The target is the cation tolerance protein CutA from Gammaproteobacteria: MTKAILILCSCPGQIAAEQLAKTLVDSKYAACVTILPTVTSVYRWNDSIETANESLLLIKTNSKHYQALEDTIKQQHPYAIPEIIALPIEHGLASYLSWIEQCTDL

The starting design is a helical minibinder of 89 residues: GEMSEKELKKLFIKMLEAFIKGDTGYVHKKLVEFKKYSISELKVALSFFKDVYKEIMKIKDKSKAEKLKAELAEDAINVAKNLLRVKEQ

Backbone model:
């Protein structure tokens, strides 16, 4: 188990996705944010199945920054309850994992 | 206080114009401010941006400005729906 985590965060679209990604990298709370520009989300709303086109952030960072990252997203995300889910990175290329540490060293 | 429908529509037009001019920071900030809207204000936003989106989707060969308006409209629809879902039970 590495100290690196992958965080999934859905955004209403590219406007919020790009602004959040820039903020997280500029703050060093993330080493890198990959944006999937168009994903389809399927969910239930008012007893009907809804679909929406959204954007998905894949956030790579050190686990020590999880809480600061969560707080930043909550403050700047236009949703009331944003999707923020962290997954541990079990294995990775050593030089890439070292790069994550370097980029997020506050 | 709560904004009137007329005041909201002026703001939403301003957001569309700002996005076309590349002021994505302004637009993002205004979308985040939807969290402070009442249910009534969110319903106005949802209706307005749905109408914008529907009008643009009728256009076969969209201009750059039309594509940007559709993008903002879709994002705003997603935000308004998300907030209404939480506020309306």
């Amino acid at each position: 188990m590495t100290k690196a985590i992958l965080i999934l965060c859905s955004c209403p679209g590219q406007i919020a996705a790009e602004q959040l990604a820039k903020t997280l990298v500029d703050s060093k709370y993330a080493a890198c944010v990959t944006i999937l520009p168009t994903v389809t989300s399927v969910y239930r709303w008012n007893d009907s199945i809804e679909t929406a086109n959204e954007s998905l952030l894949l956030i790579k960072t050190n686990s020590k920054h999880y809480q600061a990252l969560e707080d930043t997203i909550k403050q700047q995300h236009p949703y009331a309850i944003p999707e923020i889910i962290a997954l541990p990175i079990e294995h990775g290329l050593a030089s890439y994992l070292s790069w994550i540490e370097q980029c997020t060293d506050l | 206080g709560e904004m009137s429908e007329k005041e909201l529509k002026k703001l939403f037009i301003k957001m569309l114009e700002a996005f076309i001019k590349g002021d994505t920071g302004y637009v993002h900030k205004k979308l985040v401010e939807f969290k402070k809207y009442s249910i009534s204000e969110l319903k106005v936003a949802l209706s307005f941006f749905k109408d914008v989106y529907k009008e643009i989707m009728k256009i076969k060969d969209k201009s750059k400005a039309e594509k940007l308006k559709a993008e903002l409209a879709e994002d705003a629809i997603n935000v308004a729906k998300n907030l209404l879902r939480v506020k309306e039970q």

The site on the target includes a loop and the start of a helix (Pro12 to Gln19), strand residues such as Trp45, Glu50 and Asn53, and a stretch running from a helix into a loop (Lys74 to Ile81). The binder meets it mainly with helices 2 and 4.

All structures and outcomes here come from computation, not from experiment. Each variant is compared with the baseline, the best design so far, which is initially the starting design.

## Variant 1

Problem: What happens when binder Asp75, in helix 4, changes to Glu?

Solution: Computed binding goes down sharply. Asp75 rests against target Gly13, whereas the Glu variant cannot be placed reliably on the target. The charge is unchanged, so the extra length may be hard to accommodate in this background. The baseline stays.

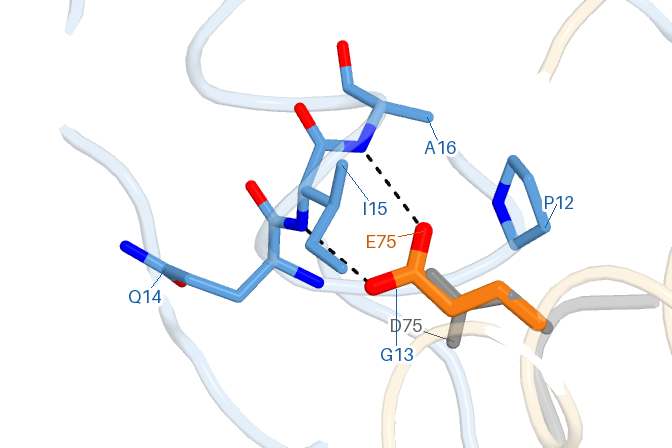
Asp75 to Glu near target Pro12 to Ala16, with the old side chain gray, the new one orange and the target's residues blue. Here and below, any dashes link polar atoms that lie close in one sampled model; a bond that most other predictions lack is treated as absent in the text.

## Variant 2

Problem: How does the binder fare with Asp75 to Ser and Asn82 to Tyr, both in helix 4?

Solution: It is a much poorer predicted binder and is set aside. Asp75 lies on target Gly13, while Asn82 touches target Tyr79 and hydrogen-bonds to the backbone of Ala80. The variant has no dependable binding pose, so the lost charge and the bulky new ring are both suspects.

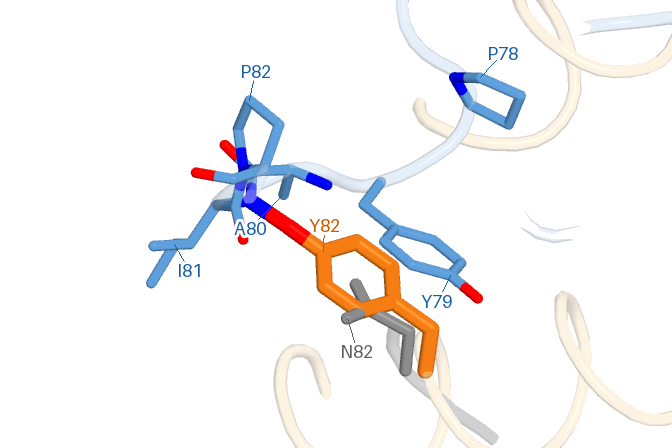
Asn82 to Tyr beside target Pro78 to Pro82.

## Variant 3

Problem: What is the effect of binder Asn82 to His alone?

Solution: Predicted binding is stronger, and this variant becomes the baseline. His82 keeps the contact with target Tyr79 and the hydrogen bond to Ala80's backbone. It also lies against target Ala80 and Ile81 and bonds to Ile81's backbone, while binder Leu31 gains contact with target Pro78. A compact polar ring probably suits this loop by offering both packing surface and hydrogen bonds.

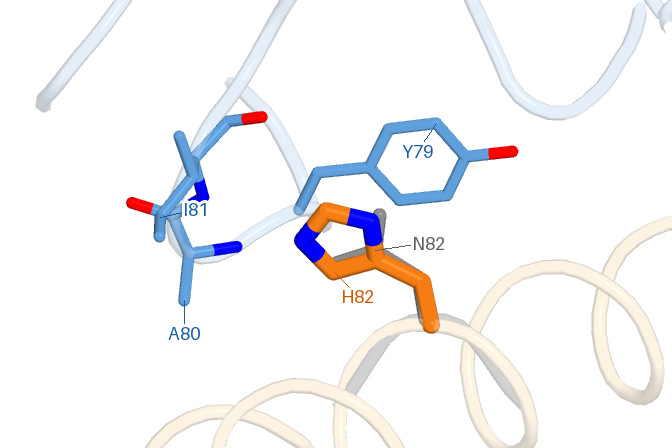
Asn82 to His with target Tyr79, Ala80 and Ile81.

## Variant 4

Problem: What follows from Asn78 to Glu with Leu84 to Val in binder helix 4?

Solution: The variant ranks far worse and is dropped. Asn78 hydrogen-bonds to the backbones of target Pro12 and Asn53, whereas Leu84 only grazes target Trp45. No convincing pose emerges afterwards. Glu lacks Asn's hydrogen-bond donor and Val favors helices less than Leu, so either could contribute.

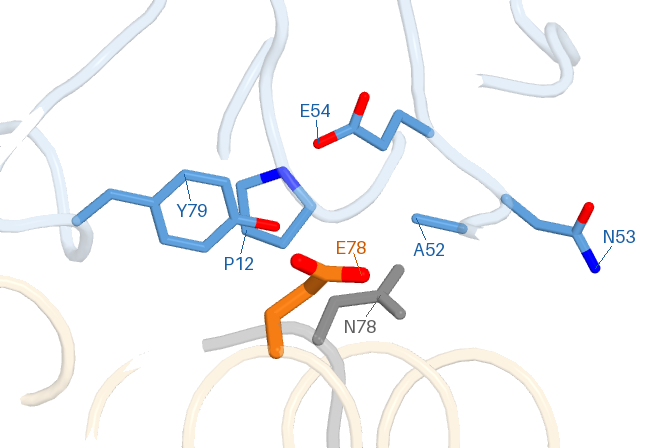
Asn78 to Glu near target Pro12, Ala52, Asn53, Glu54 and Tyr79.

## Variant 5

Problem: With His82 present, what do Asp75 to Glu and Leu83 to Asn do to the binder?

Solution: The pair is expected to enhance affinity, and both substitutions join the baseline. Where Asp75 touches only target Gly13, Glu75 contacts Pro12, Gly13 and Ile15 and hydrogen-bonds to the backbones of Gln14, Ile15 and Ala16. These begin a helix, where exposed backbone NH groups typically welcome a carboxylate.

Binder position 83 trades packing on target Ala80 for hydrogen bonds to the backbones of Pro78 and Ala80. Binder Lys35 gains contact with target Ala80 as binder His82 loses it. Given variant 1, Glu75 seems to need support from His82, Asn83 or both, and neither new substitution earns the credit alone.

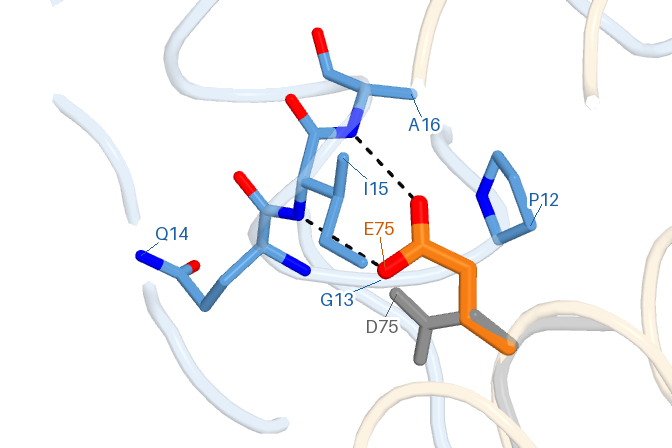
Asp75 to Glu with target Pro12 to Ala16.

## Variant 6

Problem: How do Glu74 to Thr and Val86 to Tyr, in binder helix 4, affect the design?

Solution: Predicted binding is much weaker, so neither is kept. Thr74 loses Glu's hydrogen bond to target Asn53, and Tyr86 touches only target Ile81, where Val also covers Ala80. The binder moves: its Phe19, Thr24 and Val27 lose target Ile15 and Gln19, and its Phe48 enters the interface. Shorter reach at 74 or extra bulk at 86 may be responsible.

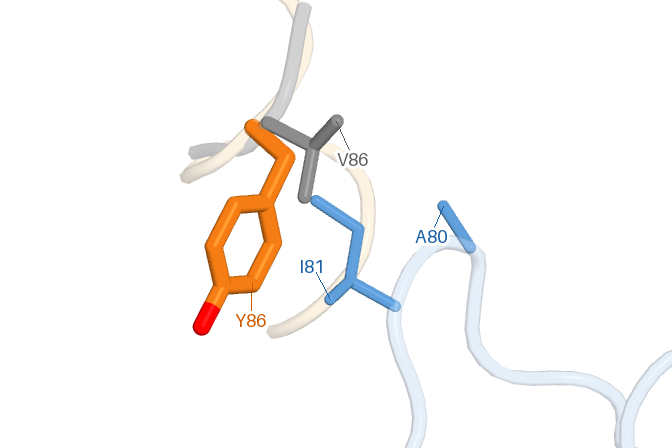
Val86 to Tyr beside target Ala80 and Ile81.

## Variant 7

Problem: What results from Asn78 to Leu and Lys81 to Tyr in binder helix 4?

Solution: Computed binding is about level, and the baseline stands. Leu78 gives up Asn's backbone hydrogen bonds but packs against target Pro12 and Ala52. Tyr81 replaces Lys's salt bridge to target Glu50 with a hydrogen bond and packing, and leaves target Trp45. Binder Arg85 now pairs with target Glu50, while binder Glu74 loses its bond to target Asn53. Gains and losses appear to cancel.

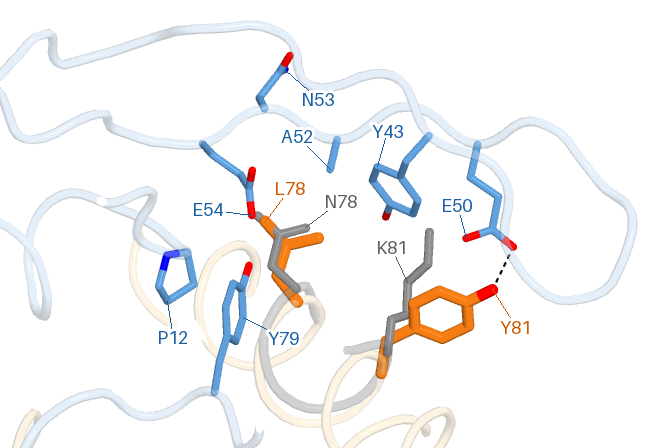
Asn78 to Leu and Lys81 to Tyr near target Pro12, Tyr43, Glu50, Ala52 and Asn53.

## Variant 8

Problem: What does Val32 to Ile do in binder helix 2?

Solution: The variant ranks about the same and is not adopted. Both side chains sit against target Gln76 and Pro78, so the extra carbon seems to fit without finding a new partner.

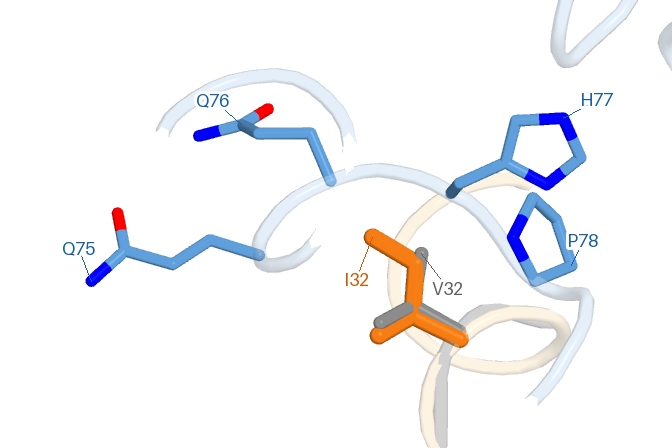
Val32 to Ile beside target Gln75 to Pro78.

## Variant 9

Problem: What happens with binder His28 to Glu, in helix 2, and His82 to Met, in helix 4?

Solution: These substitutions are expected to reduce affinity greatly and are discarded. His28 touches target Ala16, Gln19 and Gln76 and bonds to Gln76's backbone, but Glu28 makes no lasting contact. Met82 lies on target Tyr43 and Tyr79, losing the packing and hydrogen bond with Ile81. The binder shifts, bringing its Phe48 and Phe49 onto the target. Each histidine plausibly helps fix the orientation, though their roles are not separated here.

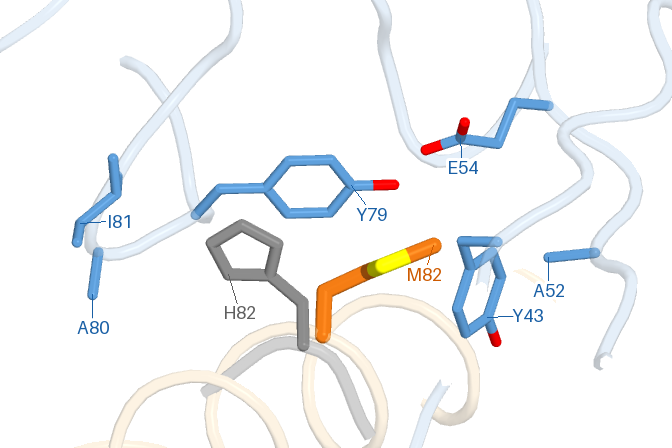
His82 to Met near target Tyr43, Tyr79, Ala80 and Ile81.

## Variant 10

Problem: How does binder helix 4 respond to Leu72 to Trp with Val79 to Met?

Solution: Computed binding goes down, and the baseline is retained. Trp72 touches target Ile15 as Leu does, while Met79 keeps only Pro78 of the two target prolines that Val contacts, losing Pro12. New contacts elsewhere, including binder Lys81's hydrogen bond to target Tyr43, do not compensate. One or both larger side chains may fit less snugly.

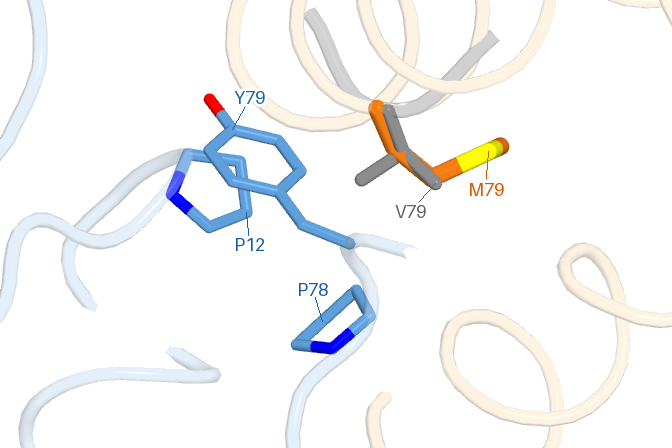
Val79 to Met with target Pro12, Pro78 and Tyr79.

## Variant 11

Problem: What is the effect of Glu88 to Asp, near the binder's C-terminus?

Solution: The variant is a far poorer predicted binder and is not kept. Glu88 hardly meets target Trp45, and Asp88 forms a hydrogen bond to it. However, binder Phe19, Thr24 and Val27 lose target Ile15 and Gln19, while binder Phe48 and Phe49 make new contacts. The local change does not explain so wide a rearrangement.

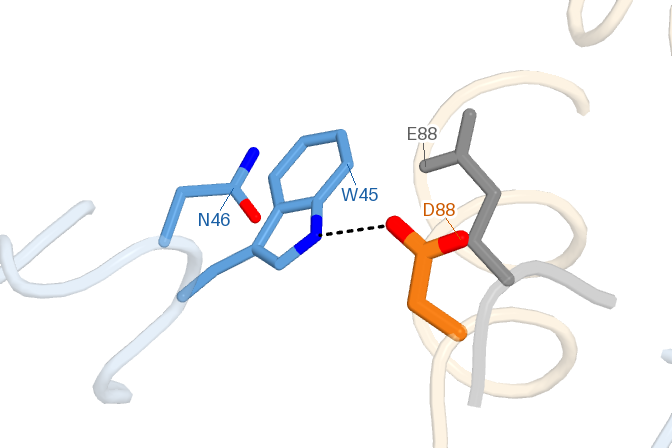
Glu88 to Asp near target Trp45 and Asn46.

## Variant 12

Problem: What does reversing a charge with Glu71 to Arg do in binder helix 4?

Solution: Predicted binding is essentially unchanged, as is the baseline. Either side chain only brushes target Gln14, although binder Glu75 adds a hydrogen bond to the backbone of target Gly13. Position 71 is probably too peripheral for its charge to matter much.

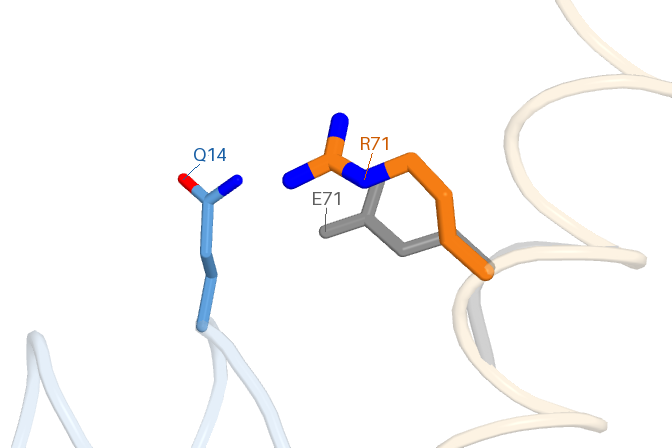
Glu71 to Arg beside target Gln14.

## Variant 13

Problem: How does the design fare with Glu75 to Phe and Val79 to Leu in binder helix 4?

Solution: It ranks much worse and is set aside, with no trustworthy pose. Phe cannot reproduce Glu75's hydrogen bonds to the backbone of target Gln14 to Ala16. Leu may also crowd the spot where Val79 meets target Pro12 and Pro78, so the cause remains open.

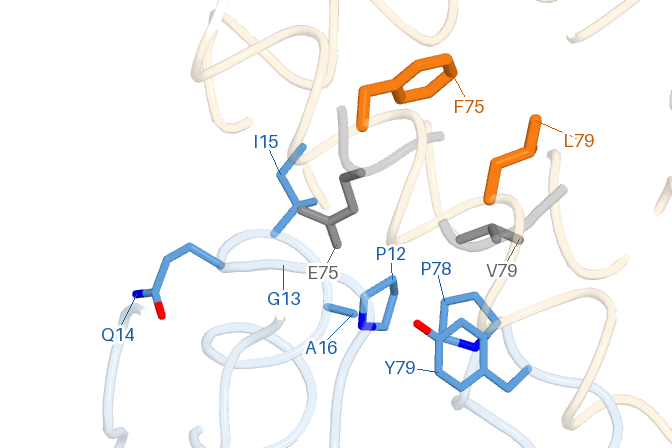
Glu75 to Phe and Val79 to Leu, with the variant overlaid on the baseline's pose, near target Pro12 to Ala16, Pro78 and Tyr79.

## Variant 14

Problem: What follows from binder Phe19 to Lys, in helix 1, and Val32 to Leu, in helix 2?

Solution: Computed binding holds roughly steady, and neither is carried forward. Lys19 still touches target Ile15, presumably through its hydrocarbon stem. Leu32 adds target His77 to Val's contacts with Gln76 and Pro78. Binder Leu72 loses target Ile15, and binder Glu75 gains a bond to target Gly13's backbone. Both substituted positions appear tolerant.

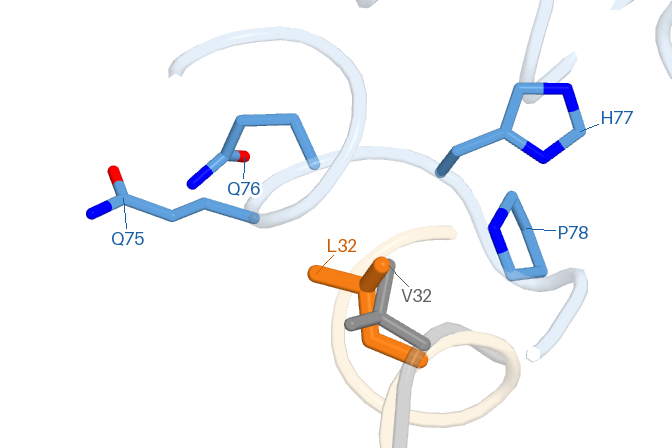
Val32 to Leu beside target Gln75 to Pro78.

## Variant 15

Problem: What happens when binder Leu72, in helix 4, changes to Val?

Solution: The variant is a comparable predicted binder, and the baseline remains. Val72 scarcely reaches target Ile15, which Leu packs against, and binder Thr24 now touches target Gln19 without a hydrogen bond. Leu72's contact may be dispensable because several other binder residues also cover that isoleucine.

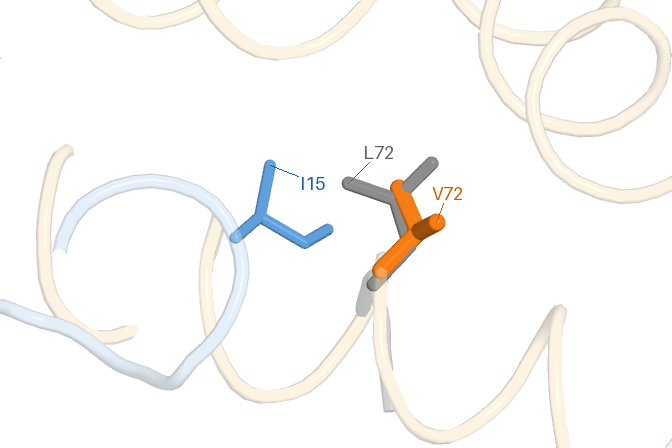
Leu72 to Val with target Ile15.

## Variant 16

Problem: What do Leu31 to Val and Lys35 to Glu do in binder helix 2?

Solution: Predicted binding is far weaker, and the pair is dropped. Leu31 rests on target Pro78, while Lys35 bonds to the backbones of target Lys74 and His77 and lies along Pro78 to Ala80. Neither replacement keeps a stable contact, and the binder moves, placing its Val44 and Phe48 on target Pro78. Carbonyls at a helix end generally favor Lys over Glu, though the shorter Val31 may also matter.

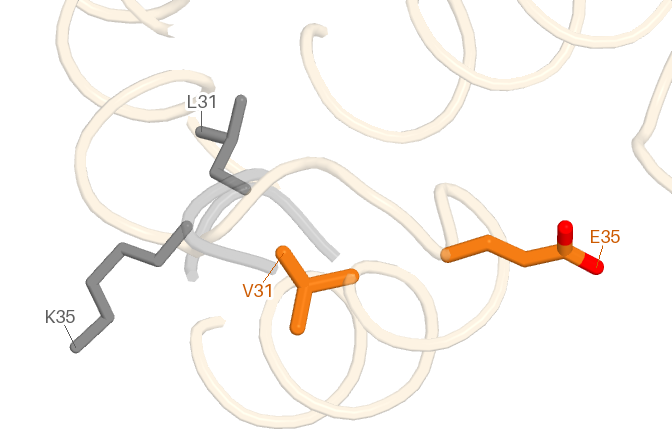
Lys35 to Glu and Leu31 to Val, with the old binder overlaid on the new pose and no target residue near enough to draw.

## The final design

The best design is variant 5, which carries Asp75 to Glu, Asn82 to His and Leu83 to Asn. It ranks far better than the start, and its interface is predicted with confidence.

Its sequence is: GEMSEKELKKLFIKMLEAFIKGDTGYVHKKLVEFKKYSISELKVALSFFKDVYKEIMKIKDKSKAEKLKAELAEEAINVAKHNLRVKEQ

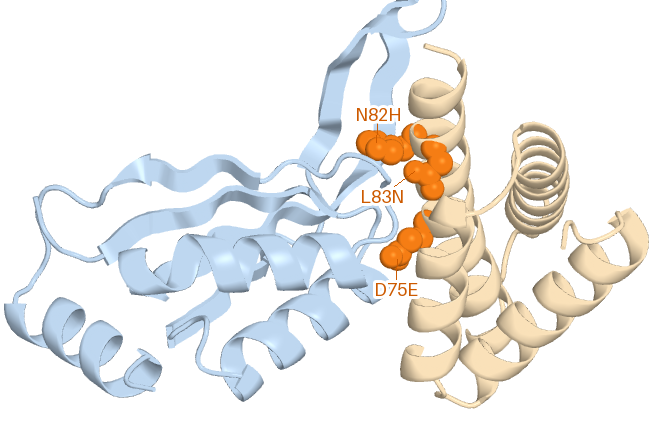
The whole final complex, with the target pale blue, the binder pale orange and the side chains that differ from the start as orange spheres.

## What this target wants

The predictions favor polar side chains that reach the target's exposed backbone. Binder Glu75 meets the helix start at target Gln14 to Ala16, though it is favorable only as tested alongside His82 and Asn83, which bond to the target loop from Pro78 to Ile81. In binder helix 2, His28 and Lys35 supply hydrogen bonds around target Lys74 to His77.

Between these anchors, the models favor modest nonpolar side chains: binder Leu31, Val32 and Val79 around target Pro78, and binder Val86 on target Ala80 and Ile81. Binder positions 19, 32, 71 and 72 accept some change without predicted gain, as does Leu78 paired with Tyr81.

The predictions argue against Asp at binder position 88, where a new hydrogen bond comes with lost contacts at target Ile15 and Gln19. They also disfavor acids at binder positions 28, 35 and 78, bulky aromatics at 75, 82 and 86, and larger side chains at 79, although each of these is seen only with a second substitution.